Side-chain substitutions in a minibinder against a YncE family protein

The starting design is an 85-residue minibinder that lays its first strand alongside a strand of its target, a YncE family protein from the Bacillus cereus group. All structures here are computed, and the effect of each substitution is inferred from the predicted interface rather than measured.

Target sequence: GVAITPDGSFAYVTNVFSNNVSVIDTSTNTVIATIIGGDTPVGLAITSDGNFVYVVNQNSNNVSVIDTSANTVVVTVPVGSFPFGVAITPDGSFAYV

Starting binder sequence: GLPEENAERYEFASEAAADAFQEALRRLGIPFEREVDRNRVTAASSPERPVSFRPSRDKARRRIAFEVRDADGRRATRSFPAPAQ

Modelled complex:
């Protein structure tokens, strides 16, 4: 999956087989950070303010919450079995499927 | 310990983040267990009595806040220093 920050500066790309997330500077098309994720990161979404990225880890049955300022996972949130995707609610929470 | 079917395990990157989440749970009276050496908090939560979680960031103060809401809609927010940029 791919999500782009609201200002267009960065793209977050899940690497399913490497179990990580690449942060790409869209102006240079270069990887500037690699964030260790859970098992089988698939869906992701960015909050409307650009401050957090939510990554669904399908085989770990959880969601990684990434702080886009430091490009680090701040918390891993448990979810149900085999989650597929994530969407951001208007208040900044998330919903998963 | 908490029953597995009625508990959710949260893993945090720092002690400060785990402390903030734990204090929000304590304020709401939500049972939890803390694994200090792993920054892991296991909170009582079930489909019948869910716990929800929302992060936010205050860039001016360099803080991240966690808002926890219980099944009755009560909420508590605790913050911690954001990681260095």
């Amino acid at each position: 999956g791919v999500a782009i920050t609201p200002d267009g500066s960065f793209a977050y790309v899940t690497n399913v087989f490497s179990n990580n997330v690449s942060v790409i500077d869209t102006s240079t098309n270069t990887v500037i950070a690699t964030i260790i994720g859970g098992d089988t990161p698939v869906g992701l979404a960015i909050t409307s303010d650009g401050n957090f990225v939510y990554v669904v880890n399908q085989n770990s049955n959880n969601v990684s919450v990434i702080d886009t300022s430091a490009n680090t996972v701040v918390v891993t949130v448990p979810v149900g079995s085999f989650p597929f995707g994530v969407a951001i609610t208007p208040d900044g929470s998330f919903a998963y499927v | 310990g908490l029953p597995e079917e009625n508990a959710e395990r949260y893993e945090f990157a720092s002690e400060a983040a785990a402390d903030a989440f734990q204090e929000a749970l304590r304020r709401l009276g939500i049972p939890f267990e803390r694994e200090v050496d792993r920054n892991r908090v296991t909170a009582a939560s079930s489909p019948e009595r869910p716990v929800s979680f929302r992060p936010s960031r205050d860039k001016a103060r360099r803080r991240i806040a966690f808002e926890v809401r219980d099944a009755d809609g009560r909420r508590a927010t605790r913050s911690f220093p954001a990681p260095a940029q």

Binder Glu11 and Ala13 form backbone hydrogen bonds with target Thr76 and Val74. Around this pairing, binder Glu8, Tyr10, Phe12 and Phe53 cover a hydrophobic ridge made of target Val75, Val77 and Pro78. In a second patch, binder Pro55, Arg57 and Ile64 gather on target Phe52, and the arginine forms a salt bridge with target Asp67. Binder Arg54 and Gln85 add hydrogen bonds to the backbone of target Asp91 and to target Ser69, respectively.

The first step, Phe53Leu in the binder's fourth strand, is predicted to stabilize the complex. The phenylalanine rests on target Val75 and Val77, whereas the leucine has no lasting target contact, and binder Phe66 takes over from Tyr10 against target Val75. The smaller side chain may allow its neighbors to settle better on the ridge. This variant becomes the current lead.

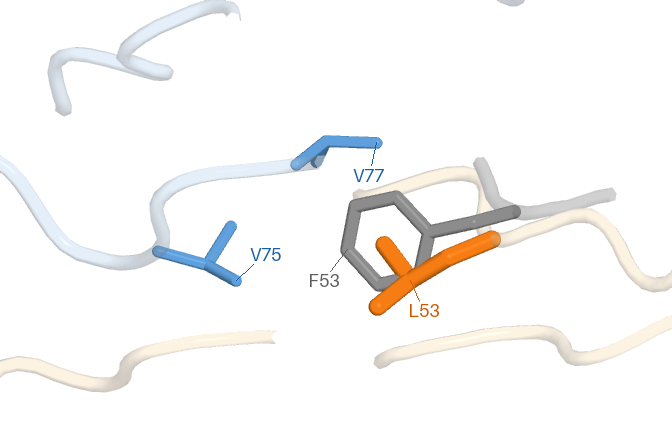
Phe53Leu is shown beside target Val75 and Val77, with the old side chain in gray, the new one in orange and target residues in blue. In every panel, a dashed line is a polar contact in that particular model; some don't hold up in repeat predictions, and the text doesn't count them.

With Arg9Met/Gln85Asn, the modelled interface is about as good as before, and the lead is kept. Binder position 9 only grazes target Thr76 and Pro78 with either side chain. At the binder's C-terminus, the shorter asparagine gives up the hydrogen bond to target Ser69, which suggests that this bond contributes little.

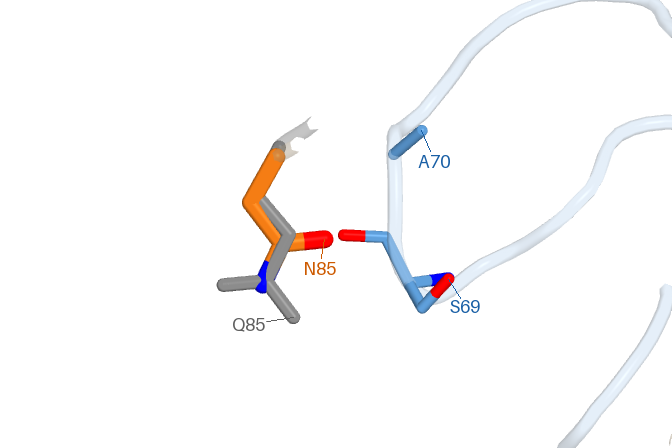
Gln85Asn is shown near target Ser69 and Ala70.

Glu8Leu/Glu11Thr/Ala43Val/Arg62Asn brings no clear predicted change and is not adopted. In the binder's first strand, Leu8 lies against target Pro78 as the glutamate does, and Thr11 keeps the bond to target Thr76, which uses only backbone atoms. Binder positions 43 and 62 have no persistent contact with the target in either form.

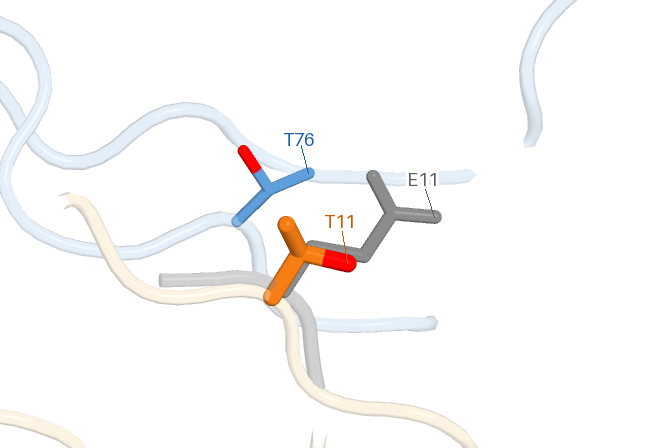
Glu11Thr is shown beside target Thr76.

The next step, Glu8Met/Pro55Leu/Ile64Glu/Phe80Trp, is computed to be unfavorable and is set aside. Binder Glu64, in the fifth strand, still touches target Phe52 but places a negative charge near target Asp67, a plausible source of repulsion. Binder Leu55 trades target Tyr54 for Val65 and Val75, while binder Phe66 loses its contact with that last valine. Binder Met8 adds target Val79 to its contacts, and Trp80 finds no steady partner. The loss cannot be assigned to any one substitution.

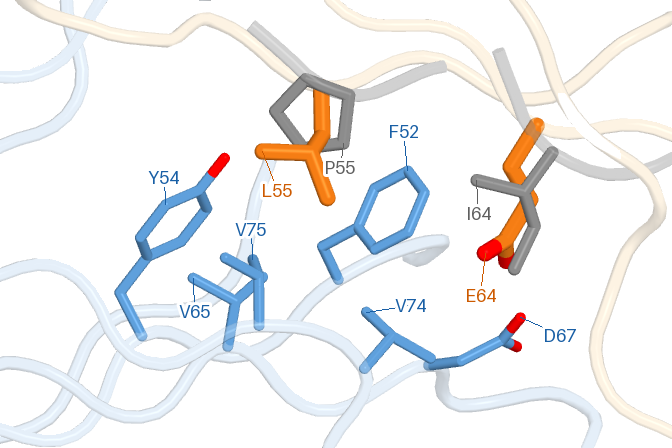
Pro55Leu and Ile64Glu are shown with target Phe52, Tyr54, Val65, Asp67, Val74 and Val75.

Tyr10Trp/Phe66His/Phe80Met/Ala84Ser produces a large predicted loss and is discarded. The variant cannot be placed reliably on the target, so only the old contacts offer clues. In the lead, binder Tyr10 covers target Val77 and Pro78, and binder Phe66 covers target Val75, while binder positions 80 and 84 hardly engage. A bulkier ring at 10 or a more polar one at 66 could spoil the fit to the ridge.

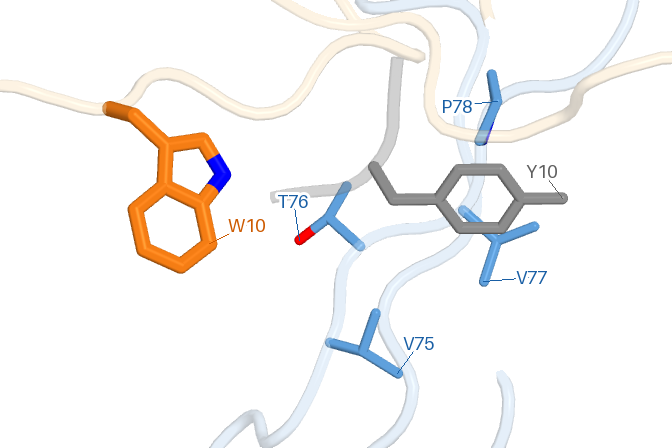
Tyr10Trp, with the variant laid onto the earlier design's pose, is shown near target Val75, Thr76, Val77 and Pro78.

Lys59Arg, in a binder loop, is computed to be roughly neutral, so the lead stands. The arginine forms a hydrogen bond to target Asn51, where the lysine has no stable contact. A polar bond of this kind may do little more than replace bonds to water.

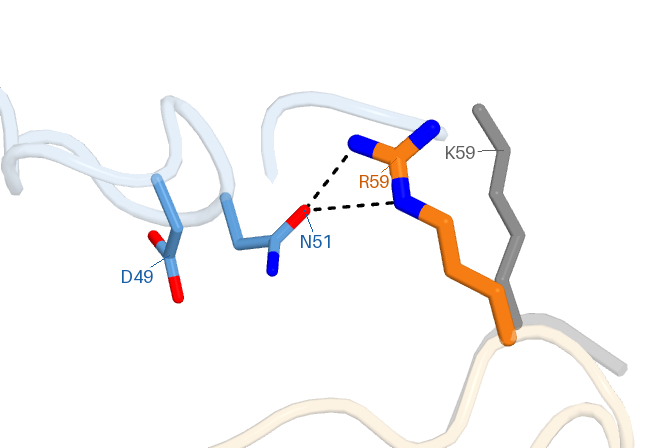
Lys59Arg is shown near target Asp49 and Asn51.

Pro55Ser/Ser56Thr/Arg57Pro/Pro83Met is predicted to destabilize the complex severely and is rejected. No dependable binding geometry emerges. In the lead, binder Pro55 sits on target Phe52 and Tyr54, and binder Arg57 pairs with target Asp67, whereas binder Ser56 and Pro83 are marginal. Serine offers the aromatic rings less nonpolar surface, and proline at 57 removes both the positive charge and a backbone hydrogen-bond donor within a strand. Either could contribute.

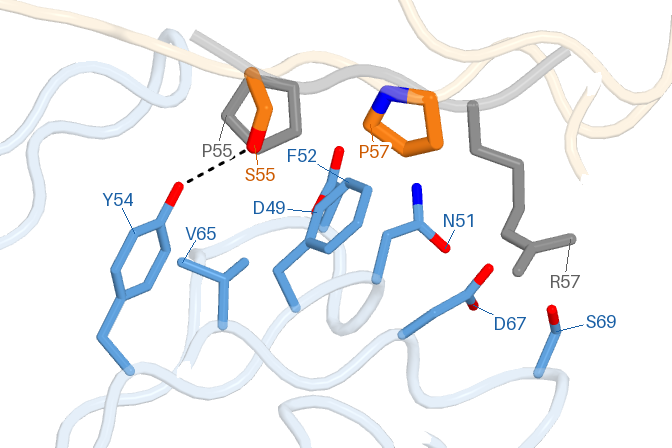
Arg57Pro and Pro55Ser are shown with target residues including Asn51, Phe52, Tyr54 and Asp67.

The prediction scarcely moves with Glu11Asp/Gln85Glu, which is not carried forward. Binder Asp11 preserves the backbone bond to target Thr76, and binder Glu85 keeps the hydrogen bond to target Ser69 while also lying against it. Both conservative exchanges leave the existing interactions in place.

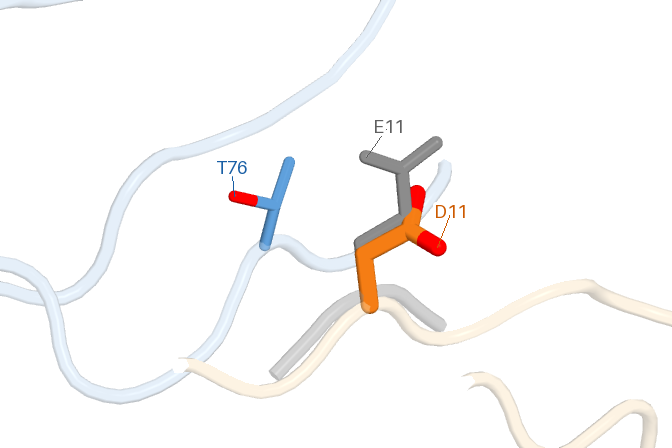
Glu11Asp is shown beside target Thr76.

With Ala43Val/Arg54Glu, the modelled interface improves, and the pair enters the current lead. Binder residue 54 leaves target Asp91 and Gly92 to rest on target Pro83. Binder Tyr10 and Ser52 now meet target Ser81, and binder Leu53 forms a backbone hydrogen bond with it. Releasing the arginine's attachment may let the fourth strand settle against this part of the target. Binder Val43 has no steady target contact, but an indirect contribution cannot be excluded.

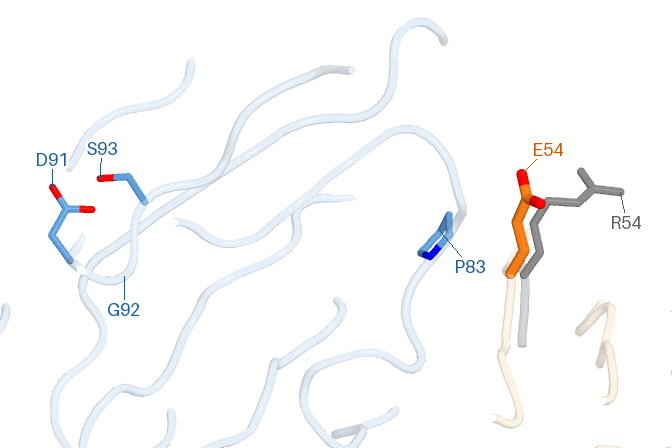
Arg54Glu is shown with target Pro83, Asp91, Gly92 and Ser93.

Glu11Thr/Ala13Gly/Lys59Arg/Arg62Asn gives a predicted gain, and all four substitutions join the lead. Binder Thr11 and Gly13 retain the backbone bonds to target Thr76 and Val74, although glycine lacks the methyl group that alanine sets against the valine. Binder Ile64 now reaches target Val74, and binder Arg57 lies closer against target Asp67. Binder Arg59 bonds to target Asn51 and Ser69, while Asn62 remains out of steady contact. Only Ala13Gly has not already appeared in a neutral step, but the background has since changed, so the credit belongs to the combination.

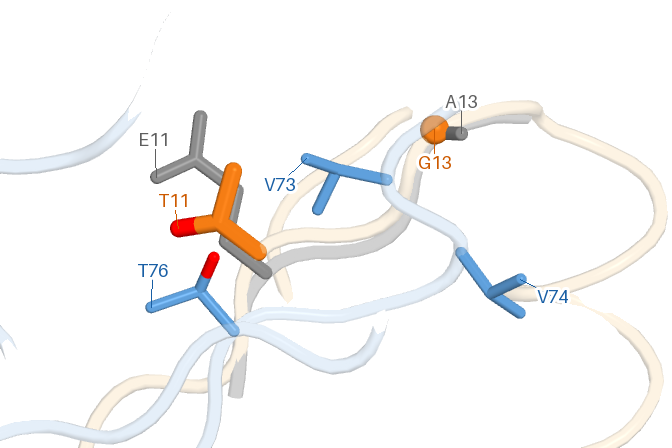
Glu11Thr and Ala13Gly are shown along target Val73, Val74 and Thr76.

Under Phe12Trp/Leu53Phe/Phe66Ala/Gln85Lys, the modelled interface deteriorates, and the lead is retained. Binder Phe53 returns to target Val75 and Val77 but lacks the backbone bond to target Ser81. Binder Ala66 no longer covers target Val74 and Val75, although binder Trp12 now spans both. Binder Lys85 adds contact with target Ala70, and binder Arg59 loses its bond to target Ser69. Aromatic bulk added elsewhere apparently does not make up for the interactions removed.

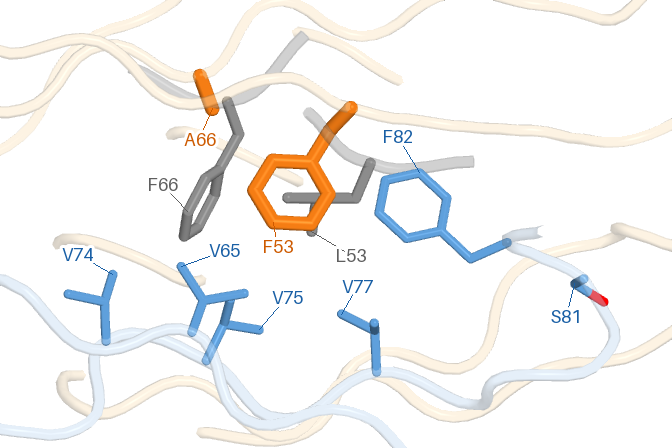
Leu53Phe and Phe66Ala are shown with target residues including Val74, Val75, Val77 and Ser81.

Thr11Met yields neither a predicted gain nor a loss, and threonine stays. The methionine keeps the backbone bond to target Thr76 and also lays its side chain on that residue. As in the earlier exchanges here, the main chain seems to supply what matters.

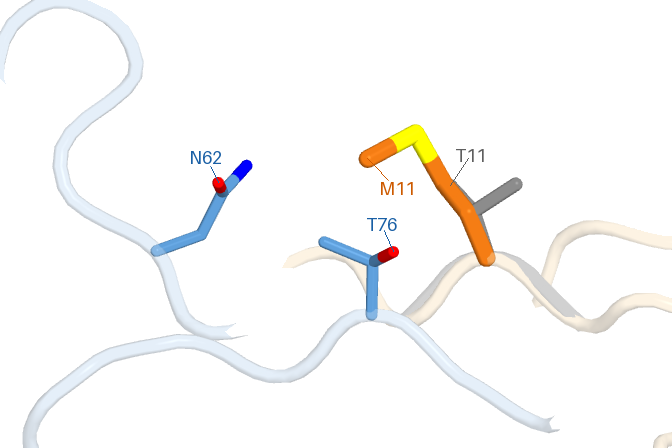
Thr11Met is shown near target Asn62 and Thr76.

Glu8Ile is predicted to destabilize the complex and is dropped. Isoleucine still meets target Pro78, but binder Tyr10 shifts from target Pro78 and Ser81 toward Val75, and binder Ile64 comes away from target Phe52. Since leucine at position 8 is tolerated in an earlier combination, the cause may be isoleucine's branching close to the backbone more than the loss of charge.

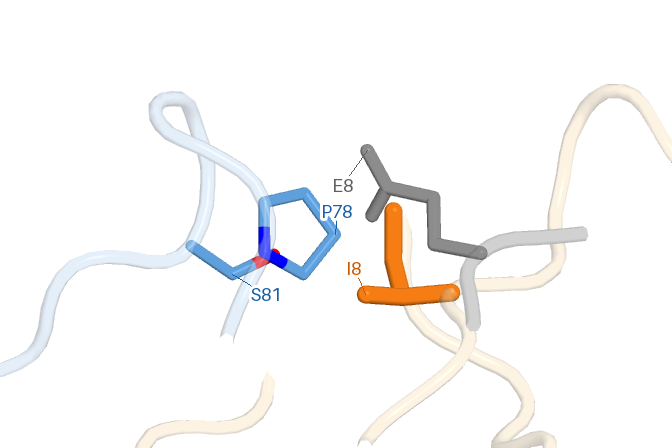
Glu8Ile is shown beside target Pro78 and Ser81.

Phe12Asn/Leu53Met is computed to be strongly unfavorable, leaving the lead as it is. Binder Phe12 rests on target Val75, whereas the small, polar asparagine only brushes it and target Val74. Binder Met53 keeps the backbone bond to target Ser81 and itself reaches target Val75. Loss of the aromatic cover is the more likely explanation, although the two substitutions are not tested apart.

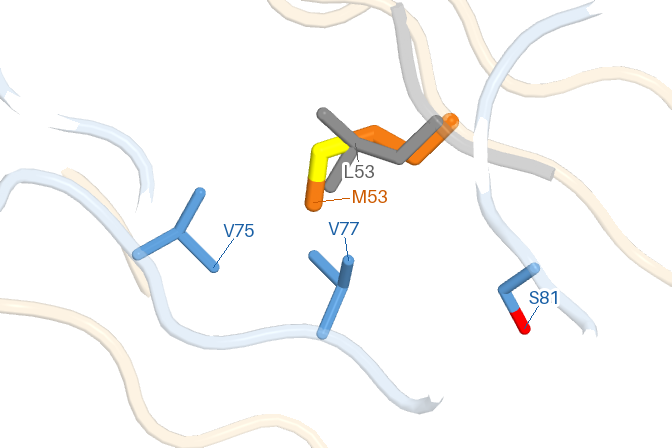
Leu53Met is shown with target Val75, Val77 and Ser81.

Arg59Phe leaves predicted stability about level and is not taken up. The ring leans on target Asn51 in place of the arginine's hydrogen bonds to target Asn51 and Ser69. Binder Arg57 and Ile64 lose packing against target Asp67 and Phe52, respectively, without evident cost. This loop position appears to accept quite different chemistries.

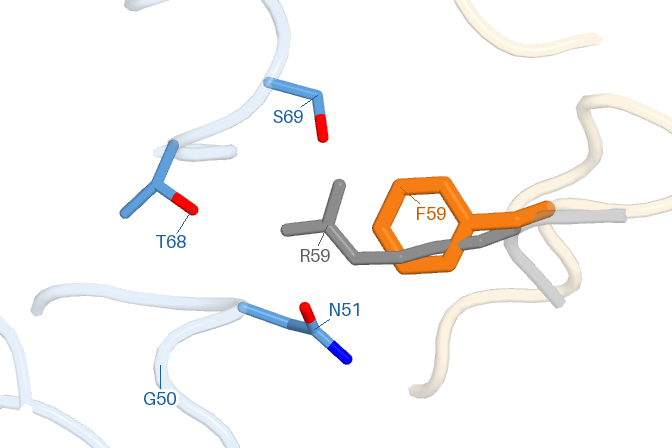
Arg59Phe is shown near target Gly50, Asn51, Thr68 and Ser69.

Gly13Met/Pro55Met results in a predicted loss and is set aside. Both methionines gain contacts, binder Met13 with target Val74, and binder Met55 with target Val65, Val74 and Val75. However, binder Phe66 leaves target Val75, binder Arg57 loses packing against target Asp67, and binder Arg59 no longer bonds to target Ser69. The longer side chains may crowd a surface that their neighbors already cover.

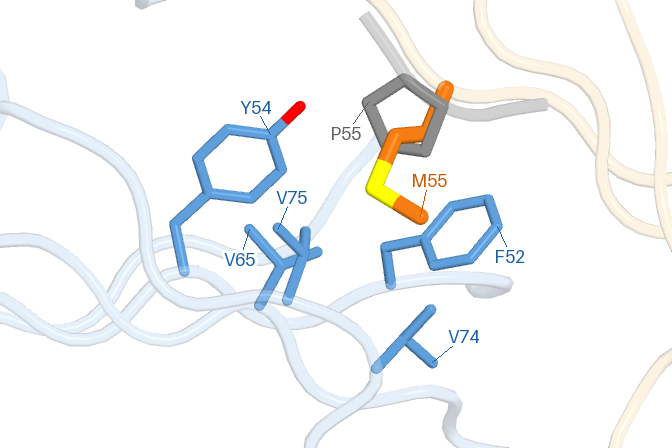
Pro55Met is shown with target Phe52, Tyr54, Val65, Val74 and Val75.

With Phe12Val/Gln85Asn, the modelled interface deteriorates, and neither substitution is kept. Binder Val12 is hydrophobic but scarcely reaches target Val75, binder Asn85 only skims target Ser69, and binder Ile64 leaves target Phe52. A new hydrogen bond from binder Glu8 to target Ser81 does not compensate. Because Gln85Asn is tolerated in an earlier pair, the smaller side chain at 12 is the likelier cause.

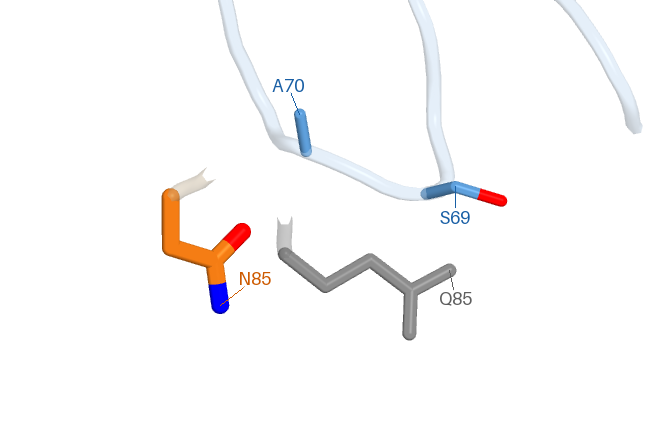
Gln85Asn is shown beside target Ser69 and Ala70.

Pro83Met, in the binder's C-terminal loop, makes no appreciable computed difference and is not adopted. The proline rests on target Ala70, while methionine makes only glancing contact with target Ala70 and Thr72. Binder Arg57 also loses packing against target Asp67. Neither lost contact appears essential.

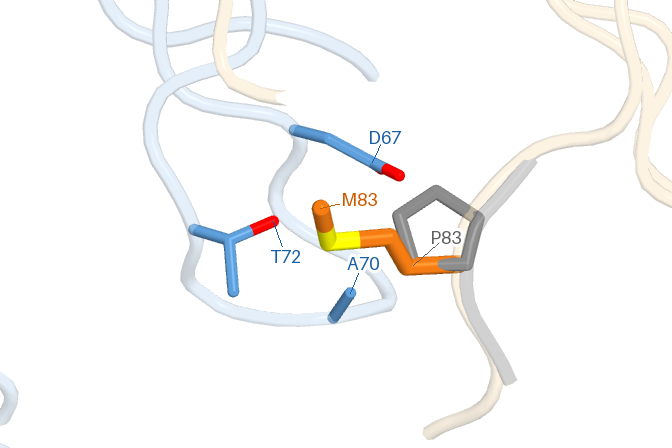
Binder Pro83Met is shown near target Asp67, Ala70 and Thr72.

The best design overall is the lead from the tenth step, which carries Glu11Thr/Ala13Gly/Ala43Val/Phe53Leu/Arg54Glu/Lys59Arg/Arg62Asn. Its interface is modelled with confidence and represents a large predicted gain over the start.

Final binder sequence: GLPEENAERYTFGSEAAADAFQEALRRLGIPFEREVDRNRVTVASSPERPVSLEPSRDRARNRIAFEVRDADGRRATRSFPAPAQ

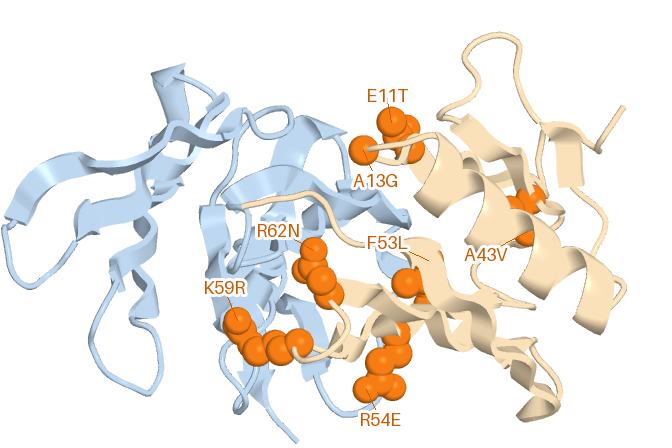
The whole final complex is shown with the target in pale blue, the binder in pale orange and the side chains that differ from the start as orange spheres.

The predictions favor a binder that pairs its backbone with target Val74, Thr76 and Ser81 and covers the hydrophobic ridge from target Val74 to Pro78 with aromatic rings, here Tyr10, Phe12 and Phe66. Leucine is preferred to phenylalanine at binder position 53, while Glu54 and Gly13 are favored as parts of combinations. Around target Phe52 and Asp67, the preferred binder residues are a compact Pro55, a positively charged Arg57 and a nonpolar Ile64. Binder positions 11, 59, 83 and 85 tolerate some variety.

The predictions disfavor isoleucine at binder position 8. On the less direct evidence of combined substitutions, they also argue against small or polar residues at 12 and 66, tryptophan at 10, longer or polar side chains at 55, proline at 57, and an acid at 64 beside target Asp67. An added contact is not in itself a predicted gain, particularly when it displaces a neighbor that already fits.